Q: The target is the sensory transduction regulator from Moraxella cuniculi.

Target sequence: MKLLSKLKNLFSKNHQTATDEPAPISRQIMHYLDARKWQYEYHPANNEQALHELHHISLNLTDRQREWTCIFRINEKNQLVGLFAILPDIVPHSHFAPMIMAIANANRGVDFGSIEFSPADGIIHAKLSFDVEFAPLTDRLLDCYLHAATTLSELAQNLYDEVMNESEPSPILLDYLHYNDLTATDDGKQDSFFVPTEQYQ

Starting minibinder: EEEEEEELEEIEEEIRELKKKFRELVKELVILQDELEELLETGDGDDEEIEDLKEEIEELREELREIEKKIQKARKKEAKLREKGR

Modelled complex:
Amino acid sequence: MKLLSKLKNLFSKNHQTATDEPAPISRQIMHYLDARKWQYEYHPANNEQALHELHHISLNLTDRQREWTCIFRINEKNQLVGLFAILPDIVPHSHFAPMIMAIANANRGVDFGSIEFSPADGIIHAKLSFDVEFAPLTDRLLDCYLHAATTLSELAQNLYDEVMNESEPSPILLDYLHYNDLTATDDGKQDSFFVPTEQYQ
Amino acid sequence: EEEEEEELEEIEEEIRELKKKFRELVKELVILQDELEELLETGDGDDEEIEDLKEEIEELREELREIEKKIQKARKKEAKLREKGR
């Protein structure tokens, strides 16, 4: 019995496949994109001793009206994924304050992800962050995350257009607020998974 | 006129090329920003490497701002031509 353990130890040097492969999360995302024949660029981590082992997968998306950049930022060591949808517009400095106010107000109605603004460059992006340590990514989850990022980027684009034109918030923003406020009466939802067992009334 | 439609086509092509450049530069910007943050967190980068990276990031930001200015200028020119063509 213990002799076979010694033999397995010798053949455990075949761990070379694990050390030579791209990080598993990055590979899963690339397989997902490959299956859809979407073109992307993969930038592996630059420094193997890096604290986070950050990989980037970038692609351009379009929906006939808009083109935007989508980036997966993959922290392989901590099993964290950031998904960014970046607007192709820059906010001029004269509009920073109203843009920040519009974004802050809109984010109150967002259940998943956020719209972020960079004062260093005036760039707006939608961001989703998710932890894959406890649950592996599936194609269905990636579908949902990309859809959510796209929807948030659409909201961000509408906010940008309205701020640059000094208009009222759009009906899409109001729909997001109503959706995120979700009345408990949406019966399709079995949402009380975590209730206080002793405090139920 | 046919000349005005040809000029509109040229302007639209210019905007498409500028937006394509914008998207490529923003990808590079994100990657460089993450590399800088990693160097700062680990403390392994020397001062020259950190400053070179900061300079490259700022050059990208300037280039992105110039591209946006060109796009806005081209869109104004496009709008004037479309108004004239009616």

A: Every structure and verdict here comes from computation, and no affinity is measured.

Q: What do V26K and R65A do to the starting design?

A: They are predicted to be very harmful. Binder V26, on the first helix, rests against target T69 and I86. Lysine keeps I86 and reaches target I123 and D121, but the pose shifts and binder R61 loses its own salt bridge to D121. On the second helix, A65 gives up arginine's faint contacts. A long, charged side chain may suit the largely nonpolar site at 26 poorly, though the two mutations are not separated. The start remains the template, the design each step builds on.

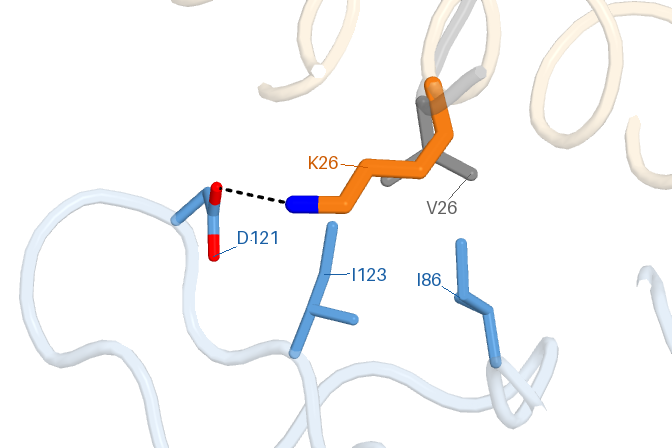
V26K near target I86, D121 and I123, with the old binder laid onto the new pose, the old side chain gray, the new one orange and target residues blue. The close-ups each come from a single predicted structure, whose polar contacts are dashed; the text goes by what most predictions agree on, which may be fewer bonds.

Q: How about L29I with R65N?

A: This pair underperforms in silico and is dropped. Binder L29 only grazes target D121 and I123, and isoleucine keeps just the brush with D121. N65 loses arginine's light touch on target I90, A120 and D121, while binder L64 settles against I90. Such small changes do not explain the decline.

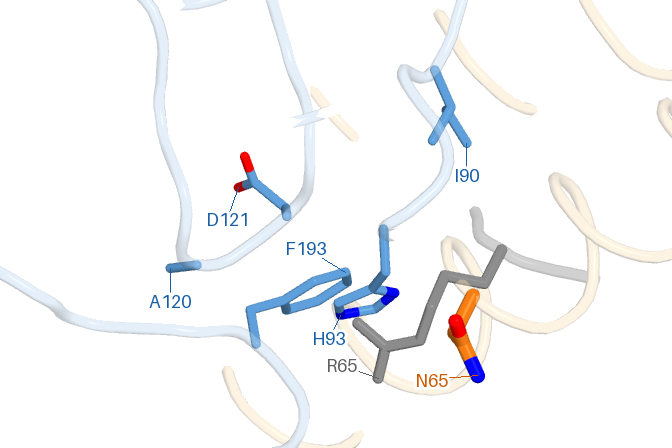
R65N with target I90, A120 and D121.

Q: And R61Q with R65K?

A: The step is predicted to be harmless, with no gain, so the template stays. Binder R61, on the second helix, lies against target A120 and forms a salt bridge with D121. Glutamine still packs against D121 and hydrogen-bonds to it, and K65 makes the same glancing contacts as arginine. A neutral hydrogen-bond donor appears sufficient at 61.

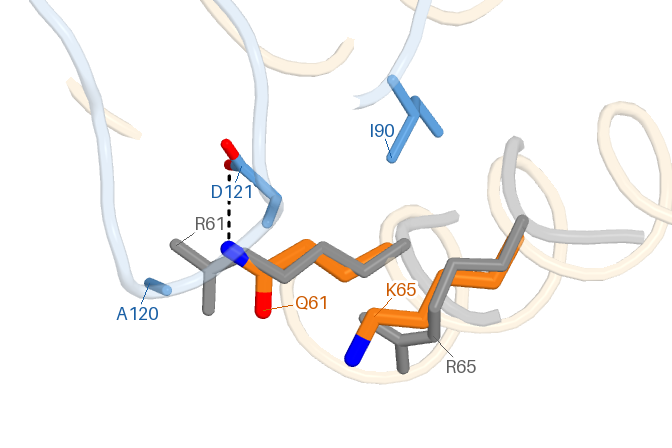
R61Q and R65K beside target I90, A120 and D121.

Q: What happens with V30F and T42I?

A: The design outperforms the template in silico. Binder V30 reaches only target I71, whereas phenylalanine spreads over H56, I71, R73 and F84 on the target's strands. At the end of the first helix, I42 trades threonine's packing on target L51 for slight contact with N47 and Q49. Binder R23 also picks up target W68. The ring's broader coverage is the likelier cause, although it is not tested alone. Both mutations enter the template.

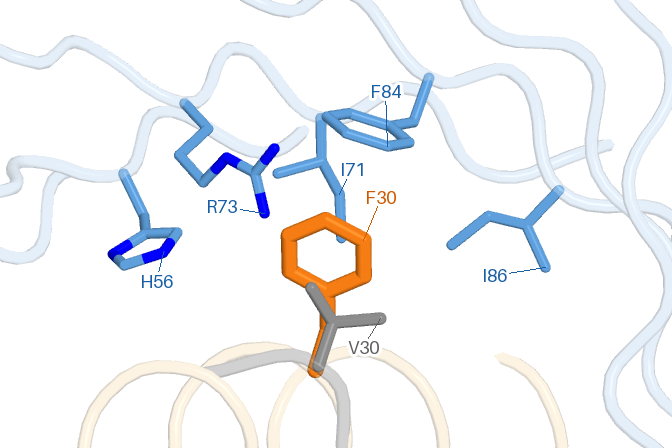
V30F among target H56, I71, R73, F84 and I86, with the old binder laid onto the new pose.

Q: Where do D34R and K54V lead?

A: They are predicted to be harmful and are not kept. Binder D34 packs against target L54 and H56, hydrogen-bonds to H56 and pairs with R73. Arginine retains the packing but loses both polar links, and binder V26 slips off target T69. Binder position 54 has no lasting target contact either way. Placing a positive charge near target R73 is a plausible cost.

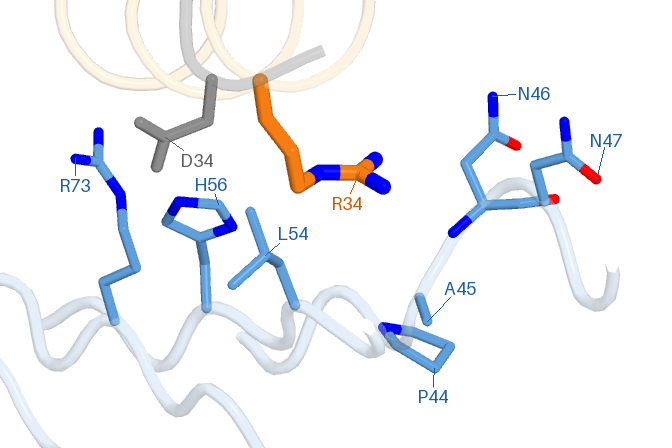
D34R with target L54, H56 and R73.

Q: What about K19E and V26P?

A: Together they underperform in silico, leaving the template unchanged. Neither residue at binder position 19 holds the target steadily. Proline at 26 loses valine's packing and merely skims target I86 and I123. The pose moves, and binder F22, R23 and E68 lose target P88, W68 and I90 respectively, although binder L64 gains I90. Proline lacks the backbone hydrogen a helix needs, so it may disturb this whole stretch.

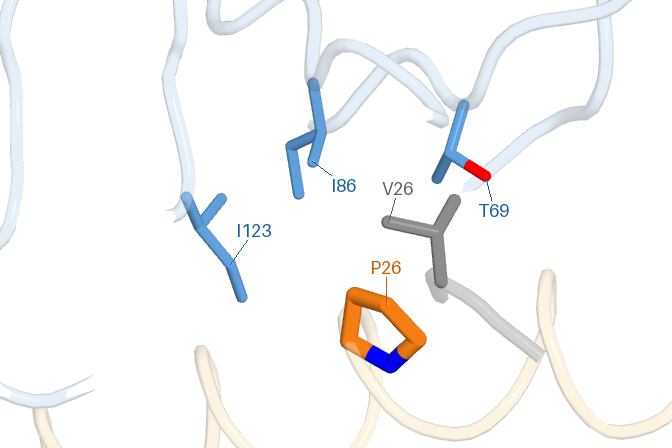
V26P near target T69, I86 and I123.

Q: How does the design fare with D34W and I42Y?

A: It comes out level in silico, and the template is retained. Tryptophan gives up aspartate's polar links and lies on target I71, R73 and F84, while Y42 rests on target H52. In the shifted pose, binder F30 leaves target H56 for I123 and H125, and binder V26 and K27 lose their links to target T69 and N60. New aromatic packing may offset these losses, so an acid at 34 does not look indispensable.

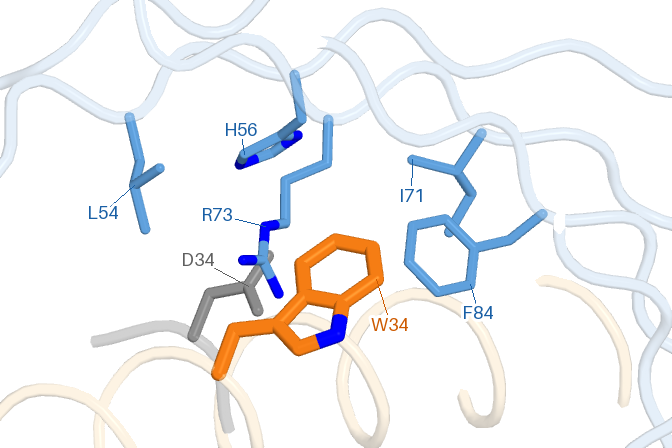
D34W with target L54, H56, I71, R73 and F84.

Q: What is the effect of L40E and I50K?

A: The prediction is that they are harmless. These binder positions, one on each helix, make no sustained target contact before or after, which probably explains why they accept charges. With nothing gained, neither mutation is carried forward.

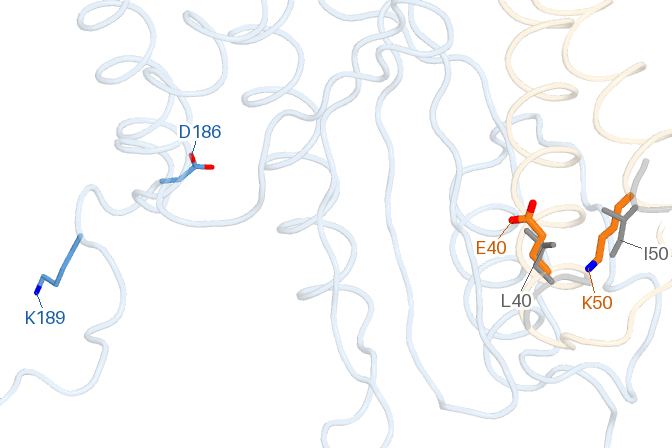
L40E and I50K, shown with target D186 and K189.

Q: Suppose the mutations are F30A and I42T?

A: That variant underperforms in silico and is set aside. Alanine only just reaches target I71, abandoning the ring's contacts with H56, R73 and F84, and the pose shifts. Binder T42 recovers its original packing on target L51, evidently without making up the difference. This supports the inference that bulk at 30 matters.

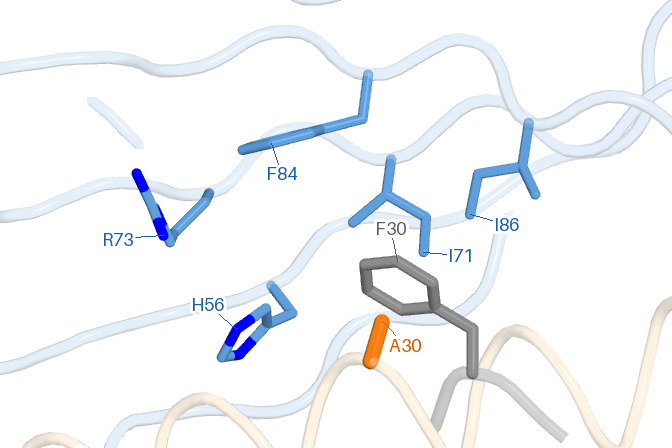
F30A with target H56, I71, R73, F84 and I86.

Q: And I42M with D44M?

A: They are predicted to be harmless but bring no advantage, so the template stands. Binder M42 packs on target Q49 and L51, where isoleucine only brushes the loop. Position 44, in the binder's connecting loop, stays clear of the target. Extra contact at this edge seems to count for little.

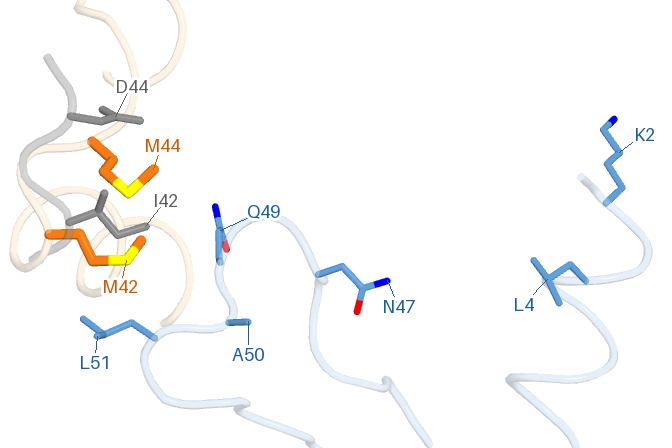
I42M and D44M with target N47, Q49, A50 and L51.

Q: What comes of E35A and L64I?

A: The pair is predicted to be helpful. Binder E35 has only a marginal contact with target N46 in the template, and alanine has none. On the second helix, L64 skims target I90 and I123, while isoleucine packs properly against I90. Binder K27 gains a salt bridge to target E41, though binder F30 loses target H56. A snugger nonpolar fit at 64 could help, as could removing an acid from an already acidic binder, but neither mutation is isolated. Both join the template.

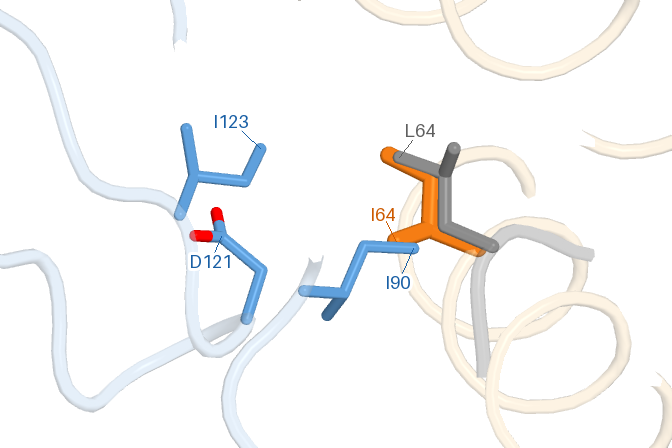
L64I beside target I90, D121 and I123.

Q: How do Q33K and E68D compare with that template?

A: They make no clear difference in silico and are not adopted. Binder K33 turns a faint contact with target D121 into a salt bridge. The shorter D68 keeps target I90 but no longer reaches P92. As the pose shifts, binder F30 regains target H56, while binder K19 loses its salt bridge to target D89 and binder F22 leaves target I123. Gains and losses appear to cancel.

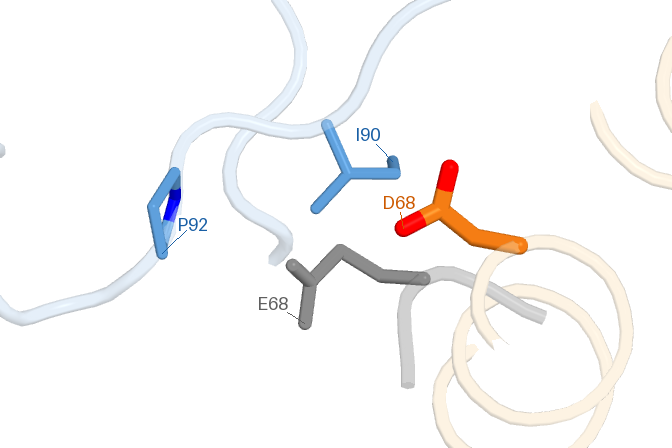
E68D with target I90 and P92.

Q: What do K27N and E28F bring?

A: The predicted effect is harmful, and the template stays. Binder K27 pairs with target E41, packs along S58 and T69 and hydrogen-bonds to N60. Asparagine, shorter and uncharged, offers only a hydrogen bond to S58. Binder F28 finds target L4, L7 and F11, where glutamate has no stable contact. The pose also shifts, separating binder K19, F22 and R23 from target D89, I123 and E67. The new packing apparently cannot replace what is lost.

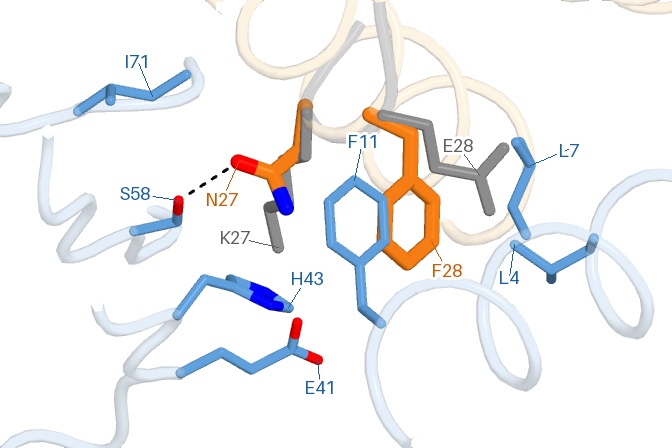
K27N and E28F with target L4, L7, F11, E41 and S58.

Q: What about R65L and R75K?

A: These are predicted to be harmless, without improving on the template, and are left out. Binder R65 now hydrogen-bonds to the backbone of target A120, a link leucine cannot make. K75 preserves arginine's salt bridge to target D89. Elsewhere, binder A35 gains target L51 and binder E41 loses its hydrogen bond to target H52. The contact at 65 looks dispensable, and either basic residue seems to serve at 75.

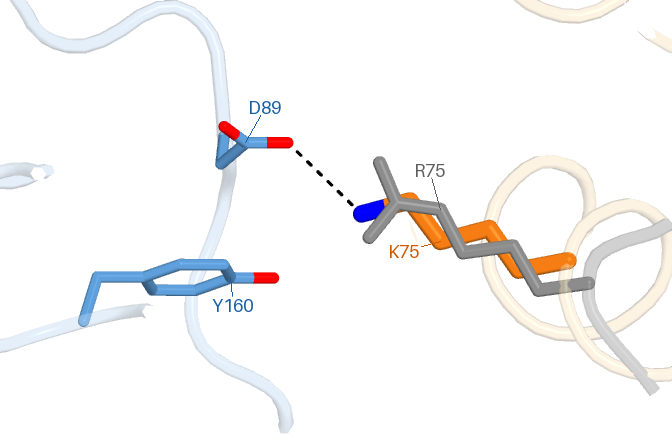
R75K with target D89 and Y160.

Q: And E38I with Q72I?

A: In silico, this design underperforms and is discarded. Binder E38 packs on target L51 and H52 and hydrogen-bonds to their backbone. Isoleucine packs on L51 and L54 but cannot form those bonds, while binder I72 loses a slight touch on target P92. Despite some new packing elsewhere, binder V26 leaves target T69 and binder K27 loses its salt bridge. The target's loop probably prefers a hydrogen-bond acceptor at 38.

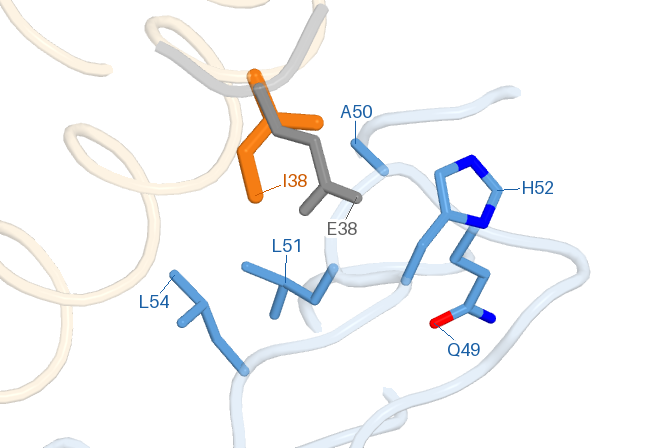
E38I beside target Q49, A50, L51, H52 and L54.

Q: Which design is best overall?

A: The one carrying V30F, E35A, T42I and L64I. It outperforms the start in silico, and its interface is predicted with confidence.

Final sequence: EEEEEEELEEIEEEIRELKKKFRELVKELFILQDALEELLEIGDGDDEEIEDLKEEIEELREEIREIEKKIQKARKKEAKLREKGR

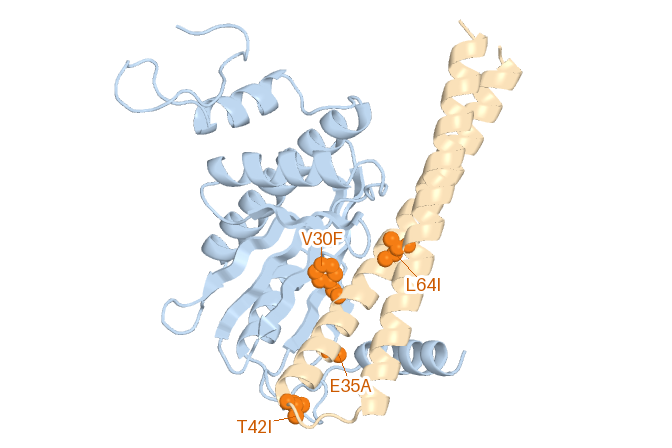
The final complex, with the target pale blue, the binder pale orange and the side chains that differ from the start as orange spheres.

Q: What does this target want from a binder?

A: The predictions favor a helix laid across its strands, with valine at binder position 26 against target T69 and I86, and an aromatic ring at 30 over target I71 and F84. Binder F22 and I31 extend that packing, though neither is varied. Around them, the favored polar residues are a long, basic side chain at 27 for target E41 and N60, and glutamate at 38 for the backbone of target L51 and H52. Aspartate at 34 suits target H56 and R73, with tryptophan tolerated in a shifted pose.

On the second helix, the predictions favor isoleucine at 64 against target I90, a hydrogen-bond donor at 61 for target D121 and a positive charge at 75 for target D89. Binder positions 40, 42, 44, 50 and 65 look permissive. They argue against lysine or proline at 26, alanine at 30, arginine at 34, and giving up the polar links at 27 or 38 for more nonpolar contact. Because every step pairs two mutations, these preferences for individual positions remain inferences.